# Side-chain swaps in a minibinder against protein-L-isoaspartate O-methyltransferase

Target, protein-L-isoaspartate O-methyltransferase from Pseudomonadota: MRPTSPNSDQRTTRQFETRHSRRARTKLVERLKRKGIRNQAVLDALETVPRHLFLDPEQLDNAYVDTALPIGHAQTISQPFVVALMSEMLLTATKKNQRVLEIGTGCGYQTAILSHLFDRVYSVERILSLLQRAEKNLELLSINNATLQHGDGTTGWPGQETFDAIIVTAASDNLPQPLLALLEADTCLIAPIGVPGHQQLTTLRNQNGLISSETTEAVRFVPLLSGTSD

Starting design, an 85-residue minibinder: PILAIRILLAFEKFKLHYKIEMRRKGVDADVSGYTNKYDPATGGFRLDIPLSVYPALFDFIRNEVKDEELKRGMLRVAEENKALQ

Backbone model:
């Protein structure tokens, strides 16, 4: 286990942390282990990131319950198990962990988890007020390896970067072609695929040119929508 | 290889469709061994499903896949891989 900086850890912890919230988060991580999450880097990230920071005050009592919660704009913060599972699936599928693209920033919780796992996180959010909330949350945590963009995630990433891994946090029946085009050699992509009530996590891998798919966990995500909004 | 990726994803949708159809008949079908892989060097697909599943796959393609290019691609993959068994 790598030692953490005392100043950084203490500042984040004192601002939004109590003995109760820290204990509750540790118990959540223990539950995720029992549910099958094995990757220690993922478990450490969920232990470190204070999920309650990403929630409205009326949701604080539920911060460490293993459930999705509303965050406004008909969007949700994903269930901790789903966050951990998708992160673990990314790390298992990816060849490198330099750059990850997230489609659907939301409140920034998954983004913060990814920032502990990849060298740099690129994240797109269509709803401006959610993006601004995510930016504030990441600043409060002193996370400086994430680049957030207000934009239409169905068109991919507007810059010139290539990615080792792509995670889509909104469901679609058919992935948009611009996202499929990002699946270059040695790239993986994880997305919830299906219609409401019938969605499953699907992993696409391009391994030295061989393209494969695998479907695993039944899930429930908000729809992947085009365009932008305020 | 956009069409090839769309074909792979459509076969994943078939797997879910098949589980639902079989559950209506009281069977909890295990589709975890059903795989499909695409090799761009050969342009070929390797579809591994039981021979007994192919009638359901053809019905799915004909009835549930709306895009004509995708439908034709999936039918070709299914027909070619069935013939190899």
């Amino acid at each position: 286990m790598r030692p953490t900086s005392p100043n950084s850890d203490q500042r984040t912890t004192r601002q939004f942390e109590t003995r109760h919230s820290r204990r509750a988060r540790t118990k959540l991580v223990e539950r995720l282990k029992r549910k099958g999450i094995r990757n220690q880097a993922v478990l450490d990230a969920l232990e470190t990131v204070p999920r309650h920071l990403f929630l409205d005050p009326e949701q604080l009592d539920n911060a460490y319950v293993d459930t999705a919660l509303p965050i406004g704009h008909a969007q949700t913060i994903s269930q901790p198990f789903v966050v951990a599972l998708m992160s673990e699936m990314l790390l298992t599928a990816t060849k490198k962990n330099q750059r990850v693209l997230e489609i659907g920033t939301g409140c920034g919780y998954q983004t913060a988890i990814l920032s502990h796992l990849f060298d740099r996180v690129y994240s797109v959010e269509r709803i401006l007020s959610l993006l601004q909330r995510a930016e504030k949350n990441l600043e409060l945590l002193s996370i400086n390896n994430a680049t957030l963009q207000h934009g239409d995630g169905t068109t991919g990433w507007p810059g010139q970067e290539t990615f080792d891994a792509i995670i889509v946090t909104a469901a679609s029946d058919n992935l948009p072609q611009p996202l499929l085009a990002l699946l270059e050699a040695d790239t993986c992509l994880i997305a919830p695929i299906g219609v409401p009530g019938h969605q499953q996590l699907t992993t696409l891998r391009n391994q030295n040119g061989l393209i494969s798919s695998e479907t695993t966990e039944a899930v429930r995500f908000v729809p992947l929508l085009s365009g932008t909004s305020d | 290889p956009i069409l090839a990726i769309r074909i792979l994803l459509a076969f994943e949708k078939f797997k879910l469709h098949y589980k639902i159809e079989m559950r209506r008949k009281g069977v909890d079908a295990d589709v975890s061994g059903y795989t499909n892989k695409y090799d761009p060097a050969t342009g070929g697909f390797r579809l591994d499903i039981p021979l007994s599943v192919y009638p359901a796959l053809f019905d799915f393609i004909r009835n549930e896949v709306k895009d004509e290019e995708l439908k034709r691609g999936m039918l070709r993959v299914a027909e070619e891989n069935k013939a190899l068994q």

The site combined a hydrophobic patch on the target (Leu175, Leu180, Leu183, Leu204 and Ile211), a strand running from Leu210 to Thr215, and a polar loop bearing Asp173 and Asn174. The binder's first helix lay across the site, and its first strand paired with the target's strand at Ile211. All structures and binding outcomes described here were computed, not measured.

Each variant carried one swap and was compared with the running best, initially the starting design.

## 1. N36L

Asn36, in the binder's first strand, only grazed the target's Ser212 and Ser213. With leucine there, the design was predicted to bind far worse, and the swap was dropped. The variant could not be placed reliably on the target. Such faint original contacts do not explain so large a loss.

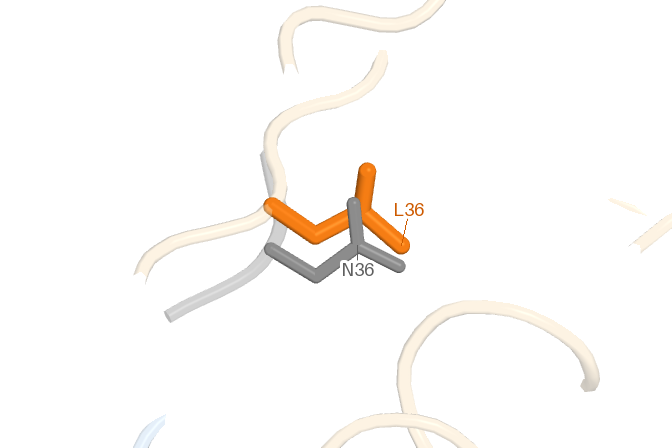
N36L, with no target residue near enough to draw; close-ups show the old side chain in gray, the new in orange and target residues in blue. Dashes in these pictures mark polar contacts in a single prediction; the discussion ignores those that don't recur across predictions.

## 2. L84K

Leu84, in the binder's third helix, had no lasting contact with the target. Predicted binding was essentially unchanged by lysine, and the starting design remained the running best. Lys84 also stayed clear of the interface, which probably explains the tolerance, although the binder's Pro1 lost touch with target Ile211.

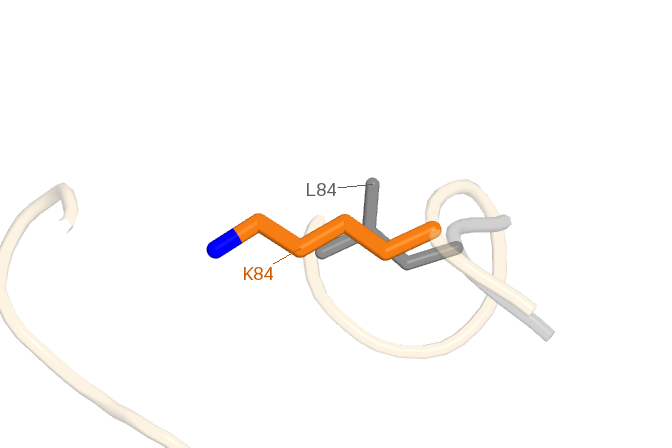
L84K, with no target residue in drawing range.

## 3. K37E

Lys37, in the binder's first strand, rested against target Ser212. The glutamate variant was expected to be a weaker binder and was set aside. Glu37 touched target Leu210 instead, and the binder's Pro1 left Ile211. A shorter, oppositely charged side chain may lie less well along this strand.

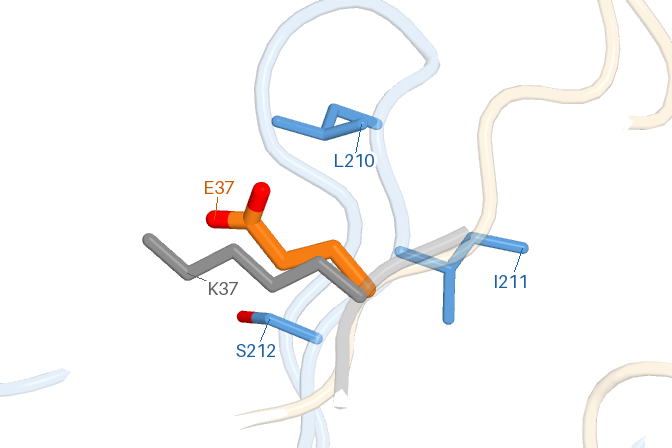
K37E beside target Leu210, Ile211 and Ser212.

## 4. V27I

Val27 sat in a binder loop without a persistent target contact. Isoleucine made no appreciable difference to predicted binding and was not adopted. Its extra carbon found no partner on the target. Contacts of binder Lys13 with target Ile193 and binder Ile20 with target His198 disappeared, suggesting that neither contributed much.

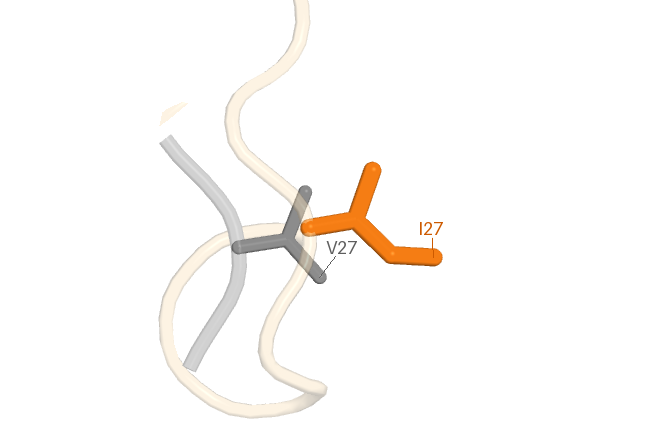
V27I, with no target residue close enough to show.

## 5. E12R

Glu12, in the binder's first helix, hydrogen-bonded to the target's Ser213 and Thr215, including the Thr215 backbone, and lay against Glu214. Arginine was predicted to destabilize the complex severely and was rejected. No dependable binding arrangement emerged. A carboxylate accepts hydrogen bonds from hydroxyls and backbone NH groups, and the longer arginine, a donor, presumably could not take over that role.

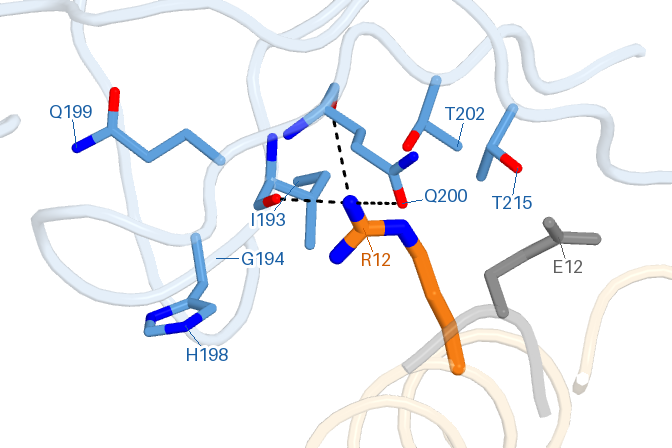
E12R among target residues including Ile193, Gln200, Thr202 and Thr215.

## 6. L9Y

Leu9, also in the binder's first helix, nestled against target Leu175 and Leu204. The tyrosine variant was expected to be a much weaker binder and went no further. Its position on the target was uncertain. The large ring and its hydroxyl probably did not fit a hydrophobic space that accommodated leucine.

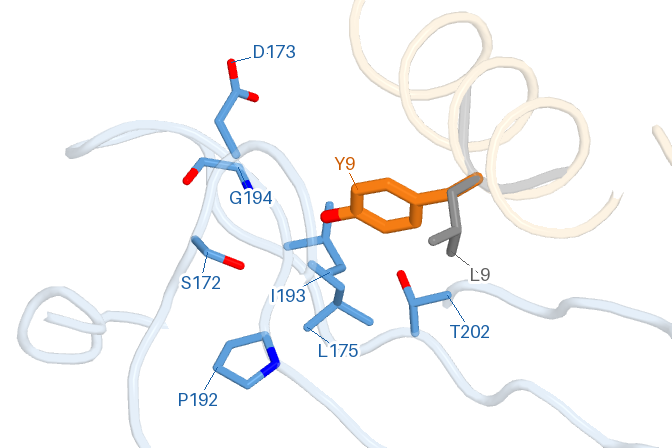
L9Y overlaid on the earlier design's pose, near target Asp173, Leu175, Ile193 and Thr202.

## 7. D39E

Asp39, in the binder's first strand, touched target Leu210. Lengthening it to glutamate left predicted binding about level, so the running best stood. Glu39 kept both the charge and the Leu210 contact, which may be why little changed. The binder's Lys13 again lost contact with target Ile193.

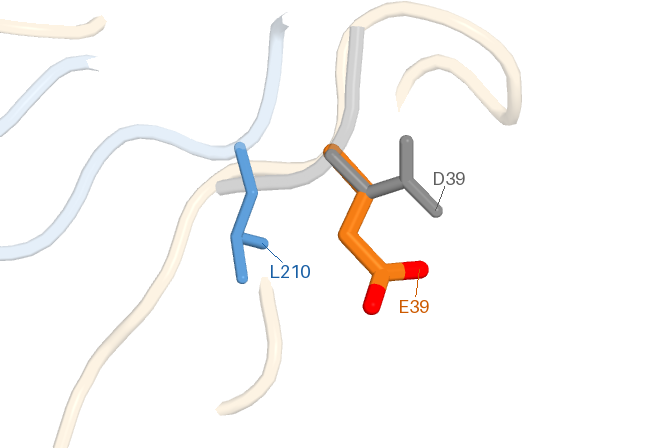
D39E next to target Leu210.

## 8. P1K

Pro1, at the binder's N-terminus, leaned on target Ile211. Lysine was predicted to stabilize the complex, and this variant became the running best. Lys1 kept the Ile211 contact and added a hydrogen bond to the backbone of target Leu183. Its flexible chain probably covered the hydrophobic surface while bringing a donor within reach of the backbone. The Lys13–Ile193 and Ile20–His198 contacts between binder and target were lost without cancelling the gain.

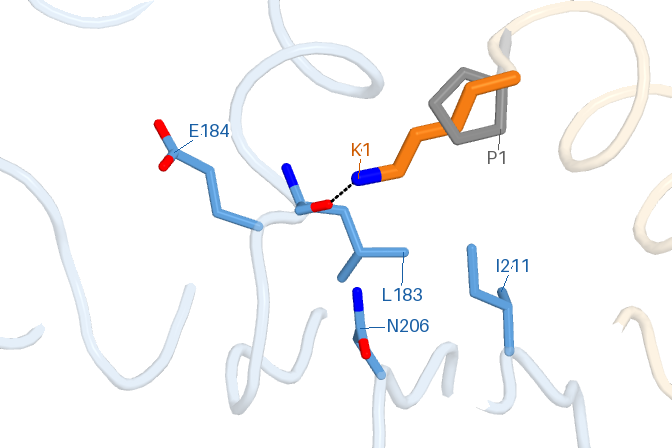
P1K with target Leu183, Glu184, Asn206 and Ile211.

## 9. K37E

This swap was repeated on the Lys1 design, where binder Lys37 touched both Leu210 and Ser212 of the target. The variant was again predicted to bind worse and was not kept. Glu37 retained only Leu210, and a new hydrogen bond from binder Asn36 to target Ser213 did not compensate. Both K37E variants lost the Ser212 contact, consistent with lysine's reach being useful here.

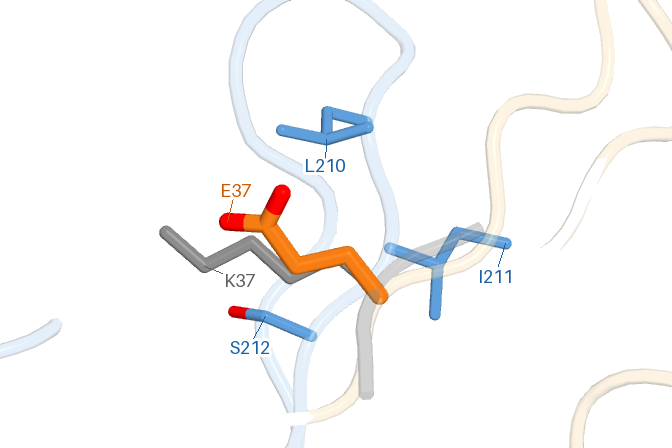
K37E in the Lys1 design, alongside target Leu210, Ile211 and Ser212.

## 10. K13L

Lys13, in the binder's first helix, formed a salt bridge with target Asp173 and hydrogen-bonded to its backbone and to Asn174. Leucine was predicted to destabilize the complex, so lysine stayed. Leu13 touched Asp173 and Ile193 but made no polar bonds, and binder Glu12 lost its bond to the target's Thr215 backbone. Binder Leu9 gained contacts with target Leu175 and Ile193, and binder Ile20 with His198, but this packing apparently could not replace the polar interactions.

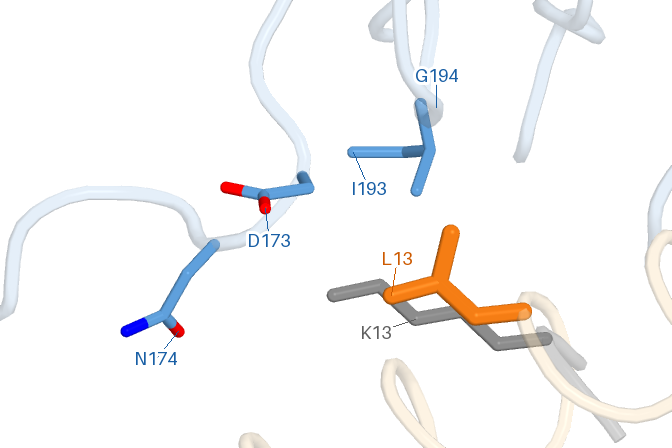
K13L facing target Asp173, Asn174, Ile193 and Gly194.

## 11. Y38R

Tyr38, in the binder's first strand, lay against target Ile211 and shared a backbone hydrogen bond with it. Arginine was expected to make a far weaker binder and was discarded. Arg38 still touched Ile211, but the backbone bond was gone, and binder Glu12 lost its hold on target Glu214 and the Thr215 backbone. The aromatic ring may have helped seat the strand, and the adjacent helix with it.

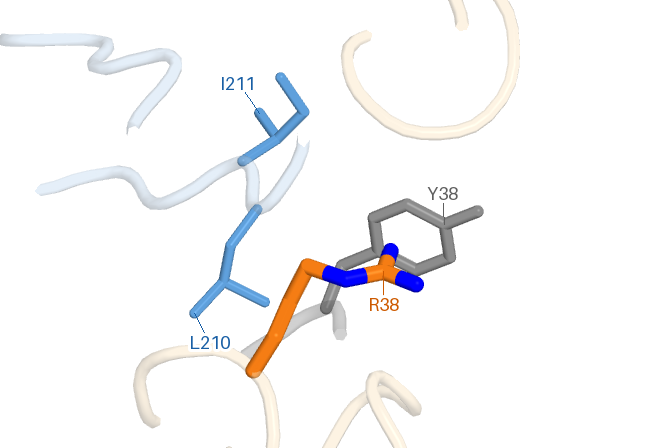
Y38R near target Leu210 and Ile211, with the old binder overlaid on the new pose.

## 12. E12Y

Tyrosine replaced binder Glu12, the hydrogen-bond partner of target Ser213 and Thr215. The variant was predicted to bind much worse, and glutamate was retained. As with arginine, the placement of the binder was unreliable. Both replacements were bulkier and lacked a carboxylate, so crowding, lost hydrogen bonds or both could have been responsible.

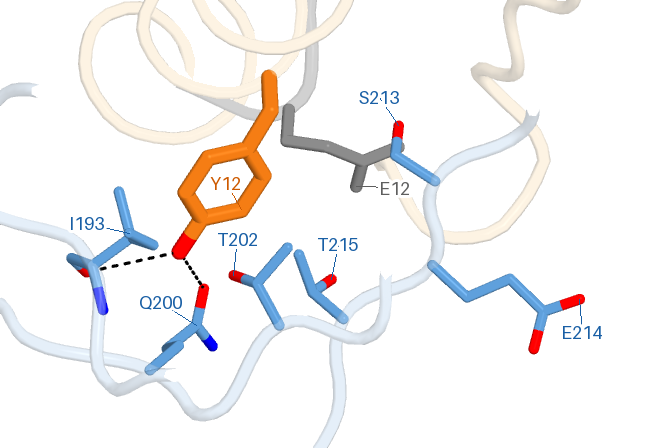
E12Y with target residues including Thr202, Ser213, Glu214 and Thr215.

## 13. K1W

The binder's Lys1 touched target Ile211 and hydrogen-bonded to the Leu183 backbone. Tryptophan was predicted to destabilize the complex greatly and was not carried forward. Trp1 contacted Ala181, Leu183 and Ile211 but lacked the hydrogen bond, and binder Lys37 slipped off target Ser212. Together with the proline result, this suggested that a slender donor suited the position better than a ring.

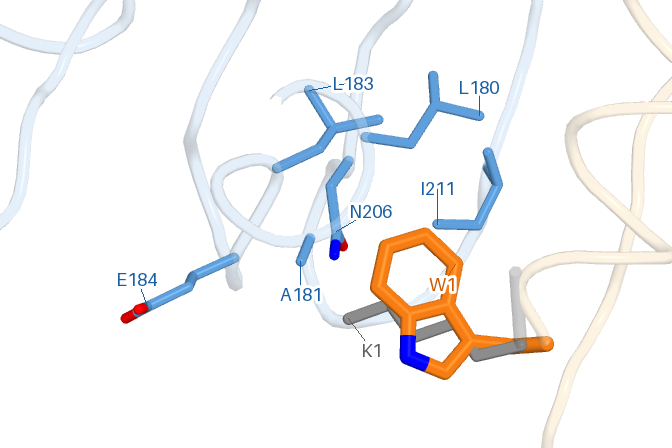
K1W near target residues including Ala181, Leu183, Glu184 and Ile211.

## 14. P40V

Pro40, in the loop after the binder's first strand, touched target Gly209. The valine variant was expected to be a much stronger binder and became the running best, with Lys1 retained. Val40 formed a backbone-to-backbone hydrogen bond with Gly209 and contacted both Gly209 and Ile211. Proline has no backbone NH, so replacing it probably let the strand pairing extend, while valine added hydrophobic packing.

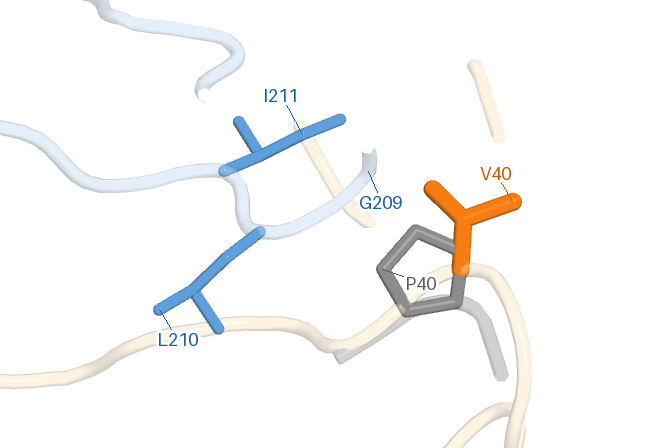
P40V against target Gly209, Leu210 and Ile211.

## 15. S52E

Ser52, in the binder's second helix, made no consistent contact with the target. With glutamate the design was predicted to bind worse, and the running best was unchanged. Glu52 made no such contact either, so the interface offered no explanation.

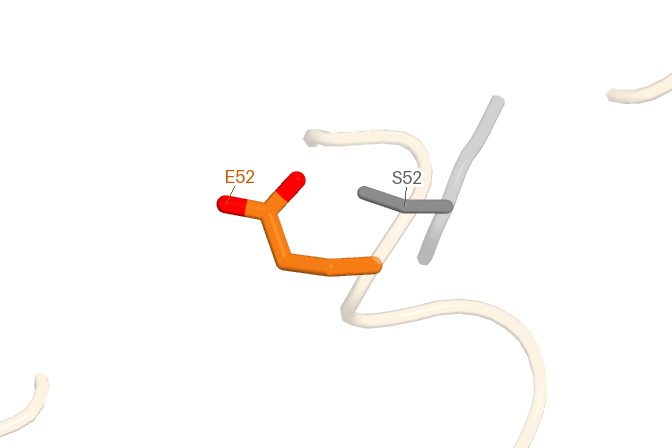
S52E, with no target residue near enough to appear.

## 16. L8V

Leu8, in the binder's first helix, pressed against target Ile211 and Ser212. Valine was predicted to destabilize the complex sharply and was rejected. The variant had no well-defined position on the target. Valine is shorter and less favorable in helices, so it may have left a gap or unsettled the helix.

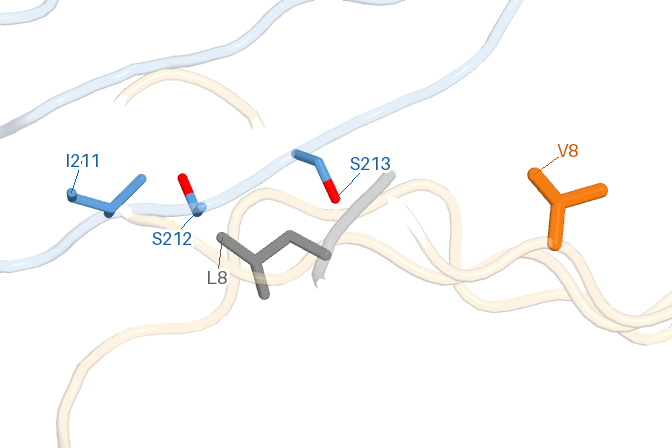
L8V overlaid on the earlier design's pose, by target Ile211, Ser212 and Ser213.

## 17. K13N

Asparagine replaced binder Lys13, which was bonded to target Asp173 and Asn174. This variant was expected to be a weaker binder and was not kept. Asn13 merely brushed Asp173 and Ile193. Since neither leucine nor this short polar residue matched lysine, the loop probably favored length and positive charge.

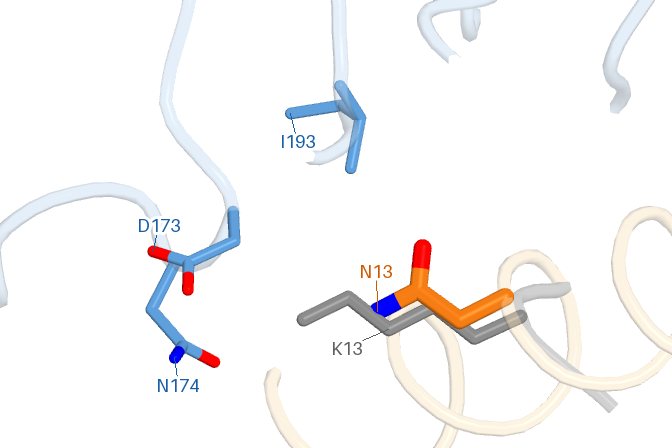
K13N near target Asp173, Asn174 and Ile193.

## 18. A4G

Ala4, early in the binder's first helix, had no sustained target contact. The glycine variant was predicted to bind far worse, and alanine stayed. No trustworthy model of the complex resulted. Contacts do not account for this, but glycine may have loosened the helix that presents Ile2, Ile5 and Leu8 to the target.

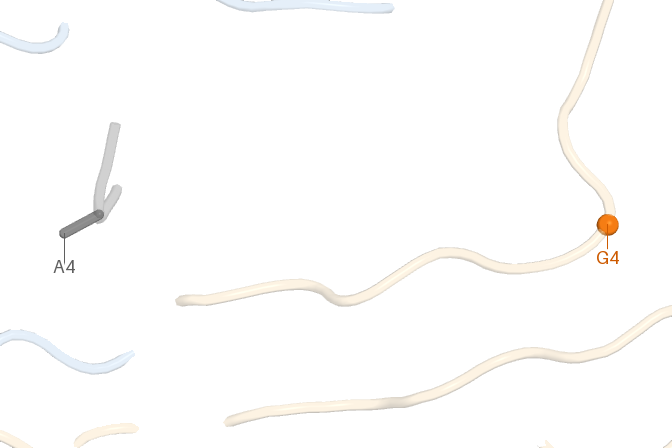
A4G overlaid on the earlier design's pose, with no target residue close enough to draw.

## The final design

The best design overall combined P1K and P40V. It was predicted to bind far better than the starting design, with a confidently modelled interface.

Final sequence: KILAIRILLAFEKFKLHYKIEMRRKGVDADVSGYTNKYDVATGGFRLDIPLSVYPALFDFIRNEVKDEELKRGMLRVAEENKALQ

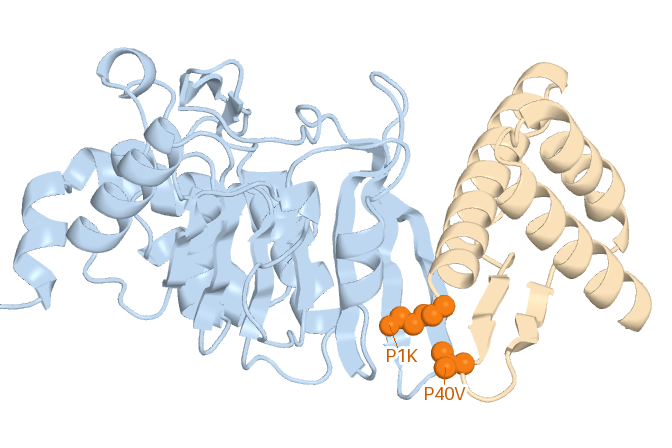
The final complex, with the target in pale blue, the binder in pale orange and the side chains that differ from the start as orange spheres.

## What the target wants from a binder

The predictions favor aliphatic side chains on the binder's first helix, with Leu8 against target Ile211 and Ser212, and Leu9 against Leu204. Binder Ile2 and Ile5 also covered the hydrophobic patch but were never varied. Around this core, the predictions favor a carboxylate at binder position 12 for target Ser213 and Thr215, a long cation at 13 for Asp173 and Asn174, and a flexible donor at 1 for the Leu183 backbone.

Along the target's strand, they favor backbone pairing, with binder Tyr38 at Ile211, Lys37 reaching Ser212, and a small hydrophobic residue with a free NH, such as Val40, at Gly209.

They disfavor large aromatics at binder positions 1, 9 and 12, arginine at 12 or 38, neutral residues at 13, glutamate at 37, valine at 8 and proline at 40. Positions 27, 39 and 84 tolerated the swaps tried, but little or no target contact did not guarantee tolerance: glycine at 4, leucine at 36 and glutamate at 52 all weakened predicted binding.